Designing a nanobody against a Pseudomonas DUF4019 protein

The target is a DUF4019 domain-containing protein from the Pseudomonas syringae group: MFTCAFNAVADEPYDGIPDALLSKLAVNDYEGAVDSIFSNMKDDQAAQFKAGFLSTAKEWGNYTYSELYRTEAIGSRLVRLTYIIGTDKRPMMLTMTLYKPTQRWDIRGFQFTTKLDEIMKQSVVND

The starting binder is a nanobody: QVQLQESGGGLVQAGGSLRLSCAASGRTISDYDVGWFRKAPGKEREFVAAIDGYNGIIYYADSVKGRFAFSRDNAKNTVYLQMNSLKPEDTAVYYCVASSWSSFFLSDPELYDYWGQGTQVTVSS

A model of the two together, with the target as the first chain:
Amino acid sequence: MFTCAFNAVADEPYDGIPDALLSKLAVNDYEGAVDSIFSNMKDDQAAQFKAGFLSTAKEWGNYTYSELYRTEAIGSRLVRLTYIIGTDKRPMMLTMTLYKPTQRWDIRGFQFTTKLDEIMKQSVVND
Amino acid sequence: QVQLQESGGGLVQAGGSLRLSCAASGRTISDYDVGWFRKAPGKEREFVAAIDGYNGIIYYADSVKGRFAFSRDNAKNTVYLQMNSLKPEDTAVYYCVASSWSSFFLSDPELYDYWGQGTQVTVSS
Repeated sequence: MFTCAFNAVADEPYDGIPDALLSKLAVNDYEGAVDSIFSNMKDDQAAQFKAGFLSTAKEWGNYTYSELYRTEAIGSRLVRLTYIIGTDKRPMMLTMTLYKPTQRWDIRGFQFTTKLDEIMKQSVVND
Repeated sequence: QVQLQESGGGLVQAGGSLRLSCAASGRTISDYDVGWFRKAPGKEREFVAAIDGYNGIIYYADSVKGRFAFSRDNAKNTVYLQMNSLKPEDTAVYYCVASSWSSFFLSDPELYDYWGQGTQVTVSS
């Protein structure tokens, strides 16, 4: 029996996609965070969306914490991760939808909100 | 939850102009990402324009940039799409759309929770 061992630098879940984003946010590198999302985007509006996000991020505050709030999986290849991410000024709830079509994960959806009412709606799962 | 009602569609000759309106009710529209999509027969729904509800920045599809102008009137809880220099390829049903969350994928119609009934725009050559 042959076993192939790899010296992986990091065996982060989902090919490190959530960690790449969160680690950039943790040092207030909002441009790096957005670049990690847009790396494979072919939409000609991507530059406009990036500029808008960076304008918004200037008023969000300085990062203080992040917590994985919810994981929603359908099988082993489709997942939605929901984070609460806080600054010294306000929270943000952020959702990533990730899909593994073959060997690697990619981002298929990304949403966020700083609206407290929308964030609080996430707590009503036990209606 | 928000309800969206479009108006202002119609028949216009190429080179002409129309102004679409989308009146919102139930919720304050400034709390939402709001936009316009269009659907022509035999084609997929196409992103036209949207406003980010958080920062107020307006985004356009390249096919309409410079010809269409999006605006928002918060006092009337209404958004508008001014369409100038219309071409036959602009013929479509135009939908007002809204989402309570922001996204980097504003051109994906599946990210919008609320859709109006649509208004027909027909541009004759």

Residues are numbered sequentially along each chain, without an antibody numbering scheme. The site combines a helical face of the target, including F49, G52 and T56, with a strand running through F110 and F112 toward K115. The binder's CDR2 loop faces the helix, CDR3 lies along the strand, and CDR1 reaches K115. All complexes here are computer models, so every binding outcome is a prediction rather than a measurement.

What happens when the binder takes Y54F, S100D and F104R together? Predicted affinity falls, and the design has no reliable pose. Originally, F104 sits among the target's I37, F38 and F110, and S100 hydrogen-bonds to its E118. Arginine in greasy surroundings and aspartate beside an acid are both plausible liabilities, though neither is tested alone.

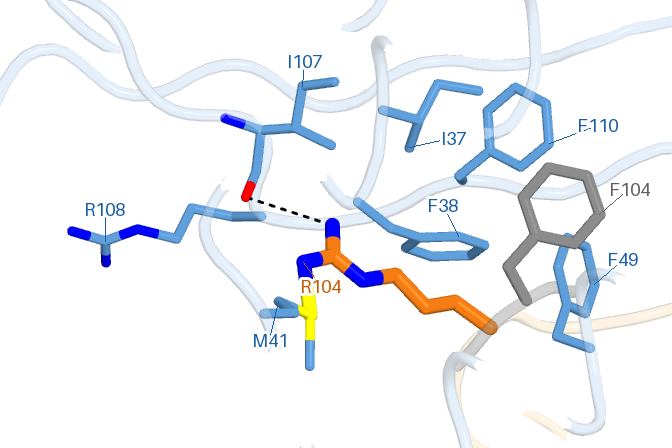
F104R near the target's I37, F38 and F110, with the old side chain gray, the new one orange and target residues blue. Here and below, any dashes link polar atoms that lie close in one sampled model; the discussion ignores those that don't recur across predictions.

How do D31R, F105L and L106E fare? Predicted binding is weaker, again with an uncertain pose. The starting residues touch the target's K115, M41 and F49, respectively. Placing positive charge near lysine, removing a ring or putting an acid against phenylalanine could each contribute.

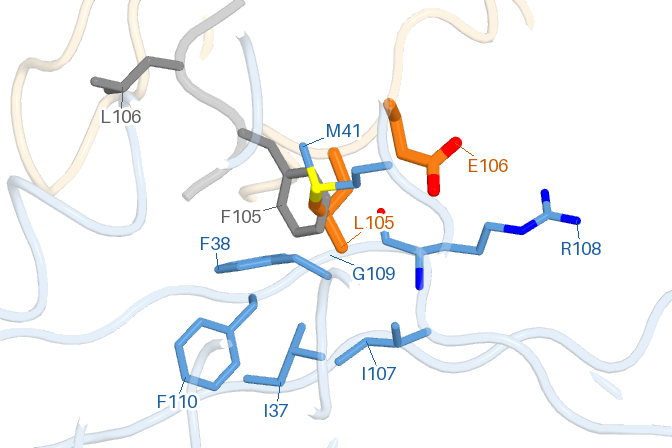
F105L and L106E, with the target's F38, M41 and F110.

What about N55L, W101S and L106I? The design is predicted to bind more weakly, and its placement is unresolved. Serine cannot cover the target's M93, Q111 and F112 as W101 does, and leucine cannot make N55's hydrogen bond to the target's G52 backbone. Either loss might matter.

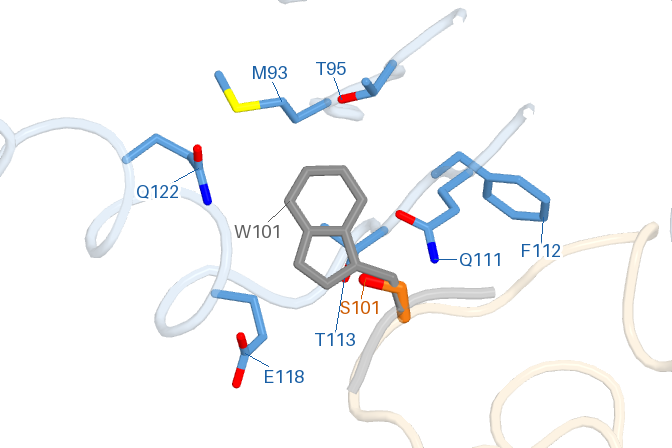
W101S overlaid on the earlier pose, with the target's M93, Q111 and F112.

What does S100H do alone? It is expected to reduce affinity, and no dependable pose emerges. Serine fits against the target's E118 while its backbone bonds to K115, so a ring may be too bulky here.

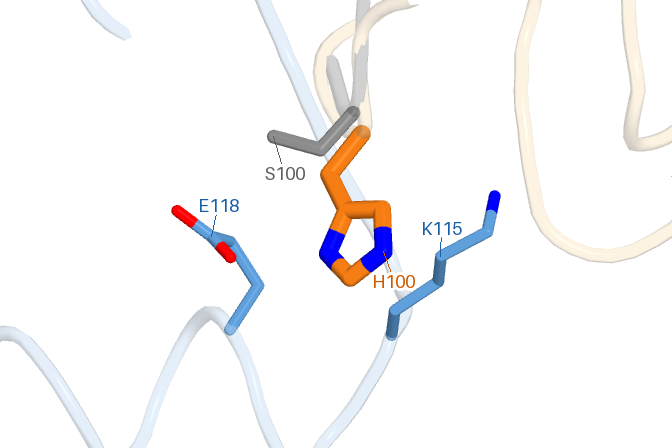
S100H beside the target's K115 and E118.

And Y54F by itself? Predicted affinity rises, making this the best design so far. Tyrosine rests on the target's T56, whereas phenylalanine also reaches W60, F112 and T114. Dropping the hydroxyl probably lets the ring settle into a more hydrophobic spot, although the binder's L106 slips off the target's F49. A useful mutation can evidently hide in an unfavorable group.

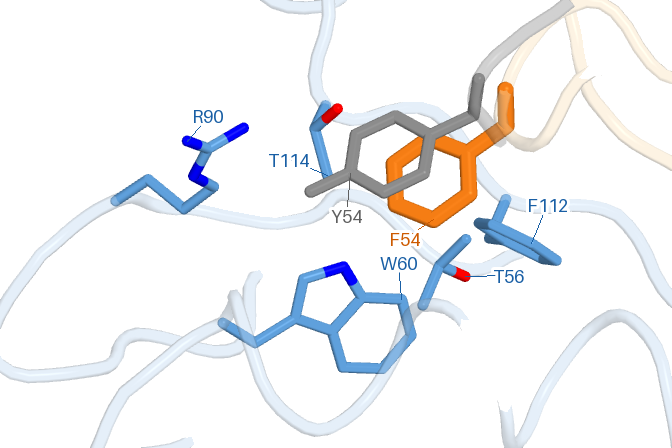
Y54F with the target's T56, W60, F112 and T114.

With F54 kept, what follows from I57F, S102H and L106P? Predicted binding is much stronger, and all three carry forward. F57 extends isoleucine's contact with the target's G52 to A51 and S55, small residues that leave room for a ring. H102 keeps the backbone pairing with the target's F112 and adds a hydrogen bond to K115, while P106 restores packing on F49. The gain belongs to the group, since none is tried alone.

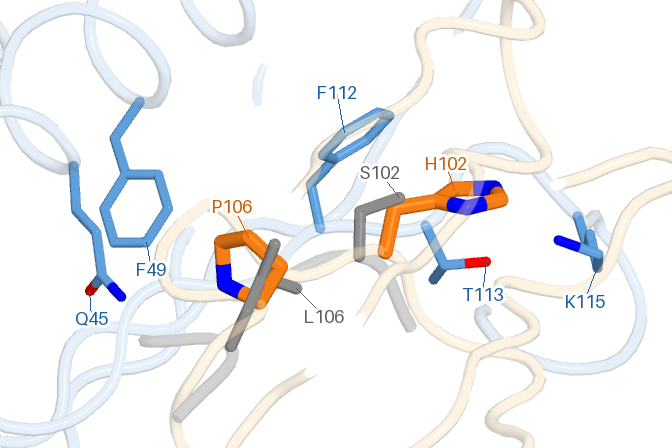
S102H and L106P with the target's F49, F112 and K115.

Where do D52N, S100N and L111T take that design? They are expected to enhance affinity, and it becomes the best design so far. N52 keeps the hydrogen bond to the target's T56 while shedding a charge. N100 preserves the bonds to the target's K115 and E118 and adds packing on K115. The binder's T111 gives up leucine's contacts, so the contacts explain the gain only partly.

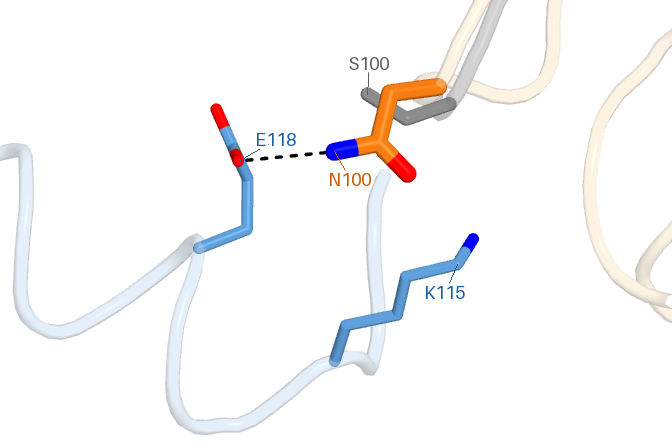
S100N between the target's K115 and E118.

What if Y59N, S103A and F104Y are added? Predicted affinity falls sharply, and the pose shifts. The binder's F104, by now nestled against the target's F53, T56, W60, F110 and F112, gives way to a tyrosine lying toward F38, M41 and D43. Its hydroxyl may be unwelcome in the former pocket. But N59 also loses tyrosine's packing on the target's helix, so the cause is unsettled; position 103 makes little contact either way.

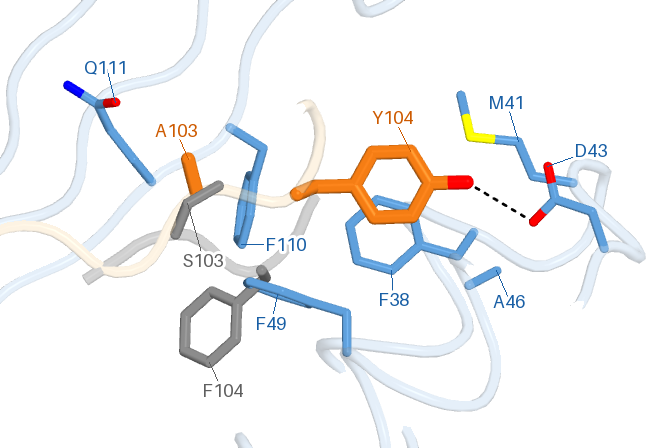
F104Y and S103A with the target's F38, M41, D43 and F110.

How does the binder respond to N55T alone? It is predicted to bind far more weakly. Its asparagine hydrogen-bonds to the target's S55 and T56, while threonine merely leans on G52. The binder's N52 and F54 also lose hold of T56, suggesting that asparagine's reach and bonding help seat the whole loop.

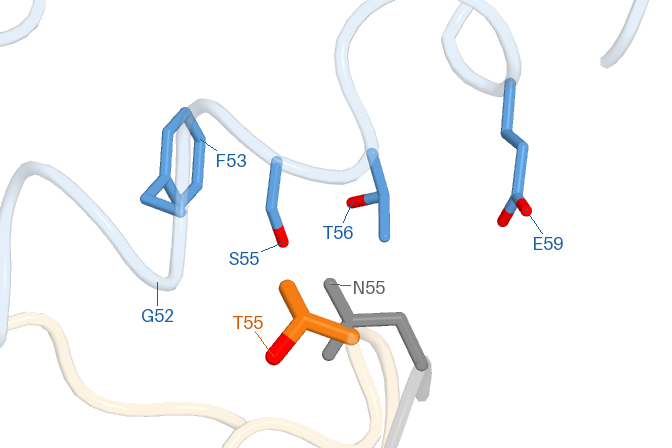
N55T with the target's G52, S55 and T56.

Does S107T in the binder make a difference? Predicted affinity is about the same, so serine stays. Threonine packs on the target's F49, which serine only grazes, but the added contact brings no clear benefit.

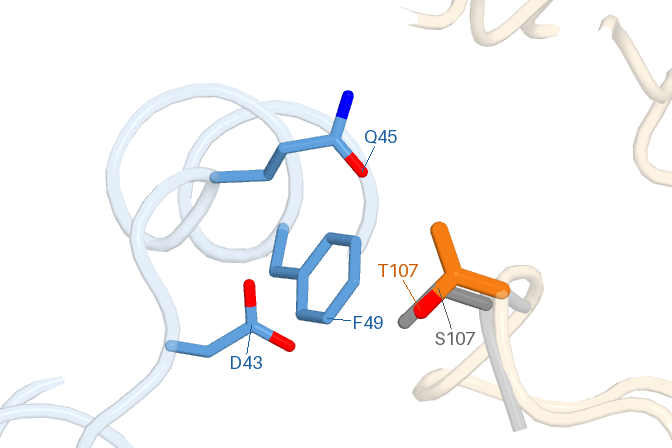
S107T near the target's Q45 and F49.

What about D31G? Predicted binding hardly changes, and aspartate is retained. Glycine loses packing on the target's K115 but keeps the backbone hydrogen bond, which suggests that the acidic side chain contributes little.

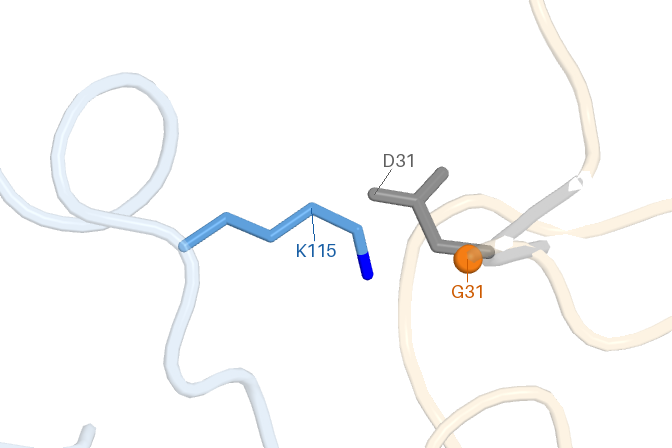
D31G beside the target's K115.

What comes of H102W, S103F and F104T? They are predicted to weaken binding greatly, leaving no trustworthy pose. Positions 102 and 104 had paired with the target's strand at F112 and F110. Added bulk may crowd that pairing, and threonine probably underfills the space F104 occupied.

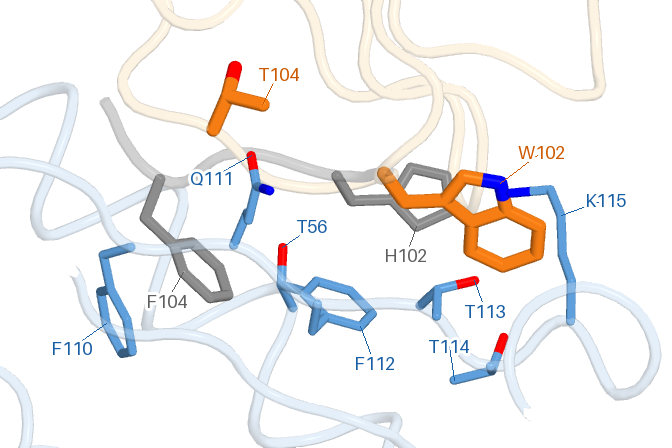
F104T and H102W overlaid on the earlier pose, with the target's F110, F112 and K115.

How about D31N, F57W and P106Y? Predicted binding is much weaker. N31 keeps aspartate's contacts, but W57 loses the target's A51 and G52, and Y106 packs on Q48 instead of F49. The larger rings may fit this helix poorly, though their effects cannot be separated.

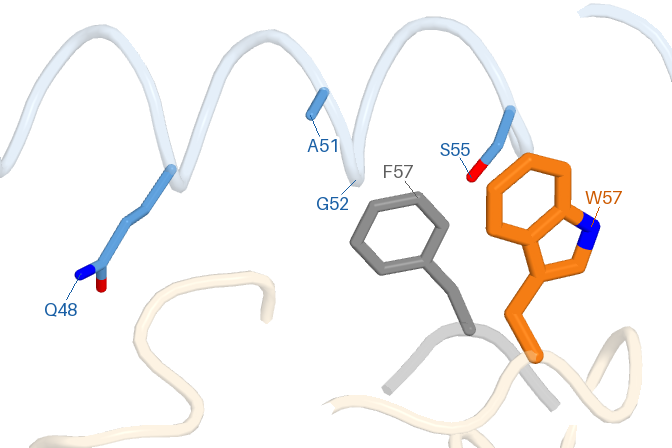
F57W with the target's A51, G52 and S55.

What does F104A do on its own? Predicted affinity drops steeply, and the binder shifts. Alanine keeps the backbone bond to the target's F110 but loses F53, T56, W60 and F112. With only this residue changed, we can infer that the ring anchors the pose in a way the backbone bond cannot.

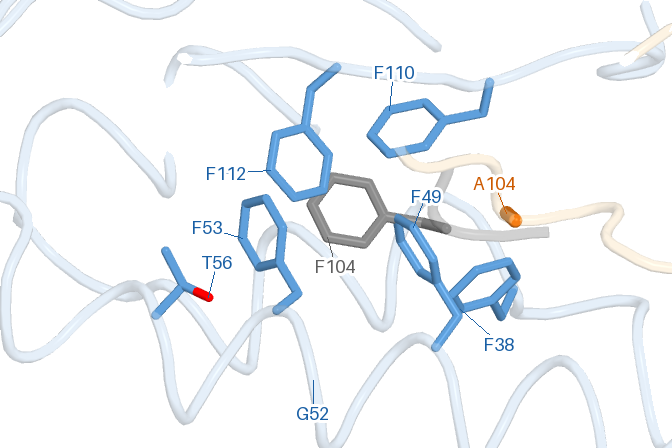
F104A with the target's F53, T56, F110 and F112.

What if the binder's S107 takes a charge, as S107D? Predicted affinity holds roughly steady, and the mutation is not kept. Like threonine, aspartate packs on the target's F49, so this position appears tolerant.

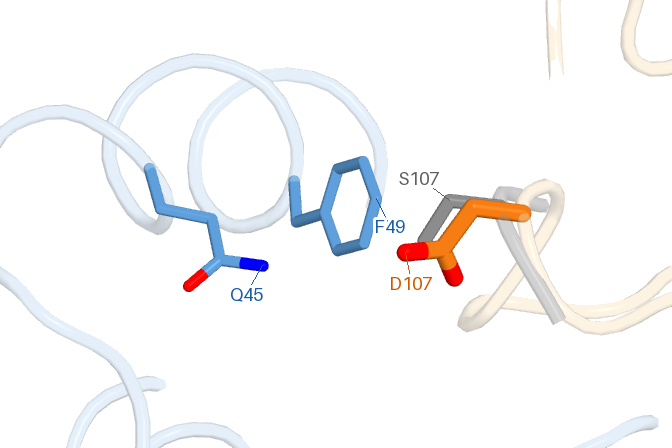
S107D near the target's Q45 and F49.

What is the effect of D31E, I58L and F105V? The design is predicted to bind more weakly. E31 keeps its backbone bond to the target's K115, and position 58 remains peripheral. Valine, however, packs only on the target's F49, abandoning the patch from F38 and M41 to F110 that phenylalanine covers. That is the likeliest cost.

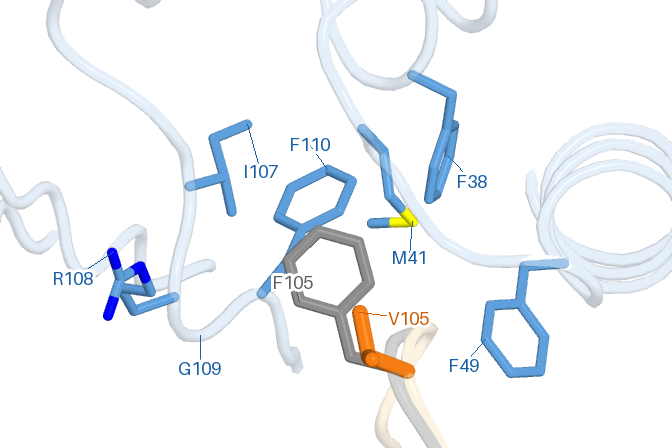
F105V with the target's F38, M41, F49 and F110.

And D31H, H102Y and F104L? Predicted affinity falls. The backbone bonds survive, but H31 loses packing on the target's K115, Y102 trades its hydrogen bond to K115 for packing, and L104 no longer reaches W60. Together these losses suggest a less exact fit.

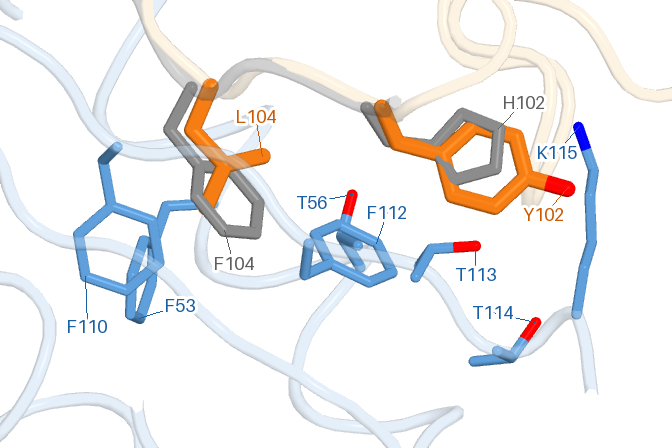
F104L and H102Y with the target's F53, F110, F112 and K115.

What do F54D, Y59H and F105L bring? They are expected to reduce affinity substantially. D54 loses all the ring's packing around the target's T56 and W60, H59 loses G52, and L105 loses F38, I107 and F110. New hydrogen bonds elsewhere apparently cannot compensate.

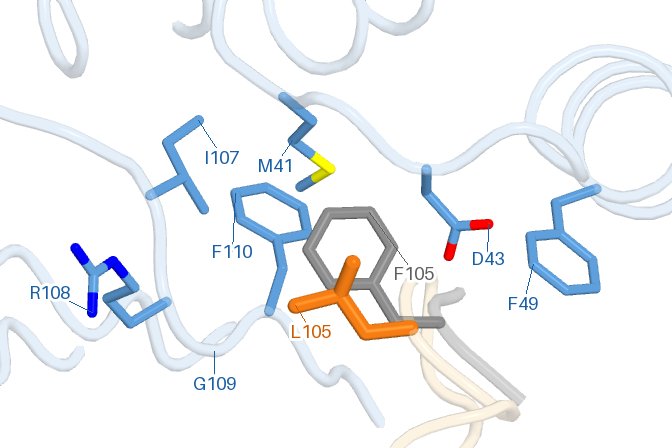
F105L with the target's M41, I107, G109 and F110.

The best design overall carries D52N, Y54F, I57F, S100N, S102H, L106P and L111T. It is predicted to bind far more tightly than the start, with a confidently modeled interface.

Its sequence is: QVQLQESGGGLVQAGGSLRLSCAASGRTISDYDVGWFRKAPGKEREFVAAINGFNGFIYYADSVKGRFAFSRDNAKNTVYLQMNSLKPEDTAVYYCVASNWHSFFPSDPETYDYWGQGTQVTVSS

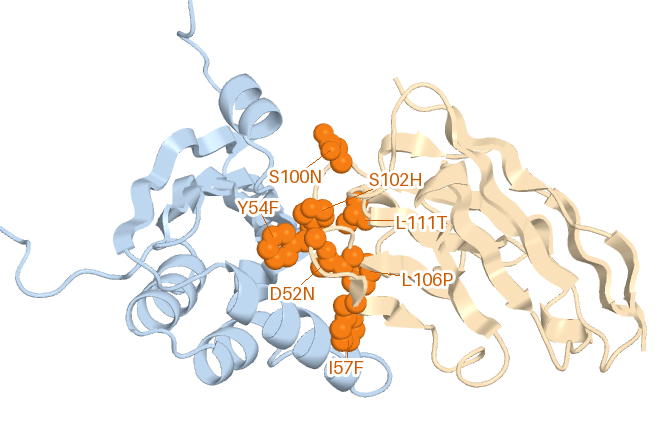
The final complex, with the target pale blue, the binder pale orange and the side chains that differ from the start as orange spheres.

What, then, does this target want? The predictions favor phenylalanine at binder positions 54 and 104, packed around the target's T56, W60 and F112, and asparagine at binder position 55, bonding to the helix. Single mutations support these choices. Evidence from grouped mutations also favors keeping the binder's W101 and F105 along the strand, its F57 and Y59 on the helix, and its compact P106 against the target's F49.

Around this aromatic core, the predictions favor neutral hydrogen-bonding side chains on the binder: N52 toward the target's T56, N100 toward E118 and H102 toward K115, with backbone pairing to F110 and F112 preserved. Binder positions 31 and 107 allow some latitude. The changes to avoid are shrinking the core rings or making them polar, crowding position 100, and giving up the hydrogen bonds of N55.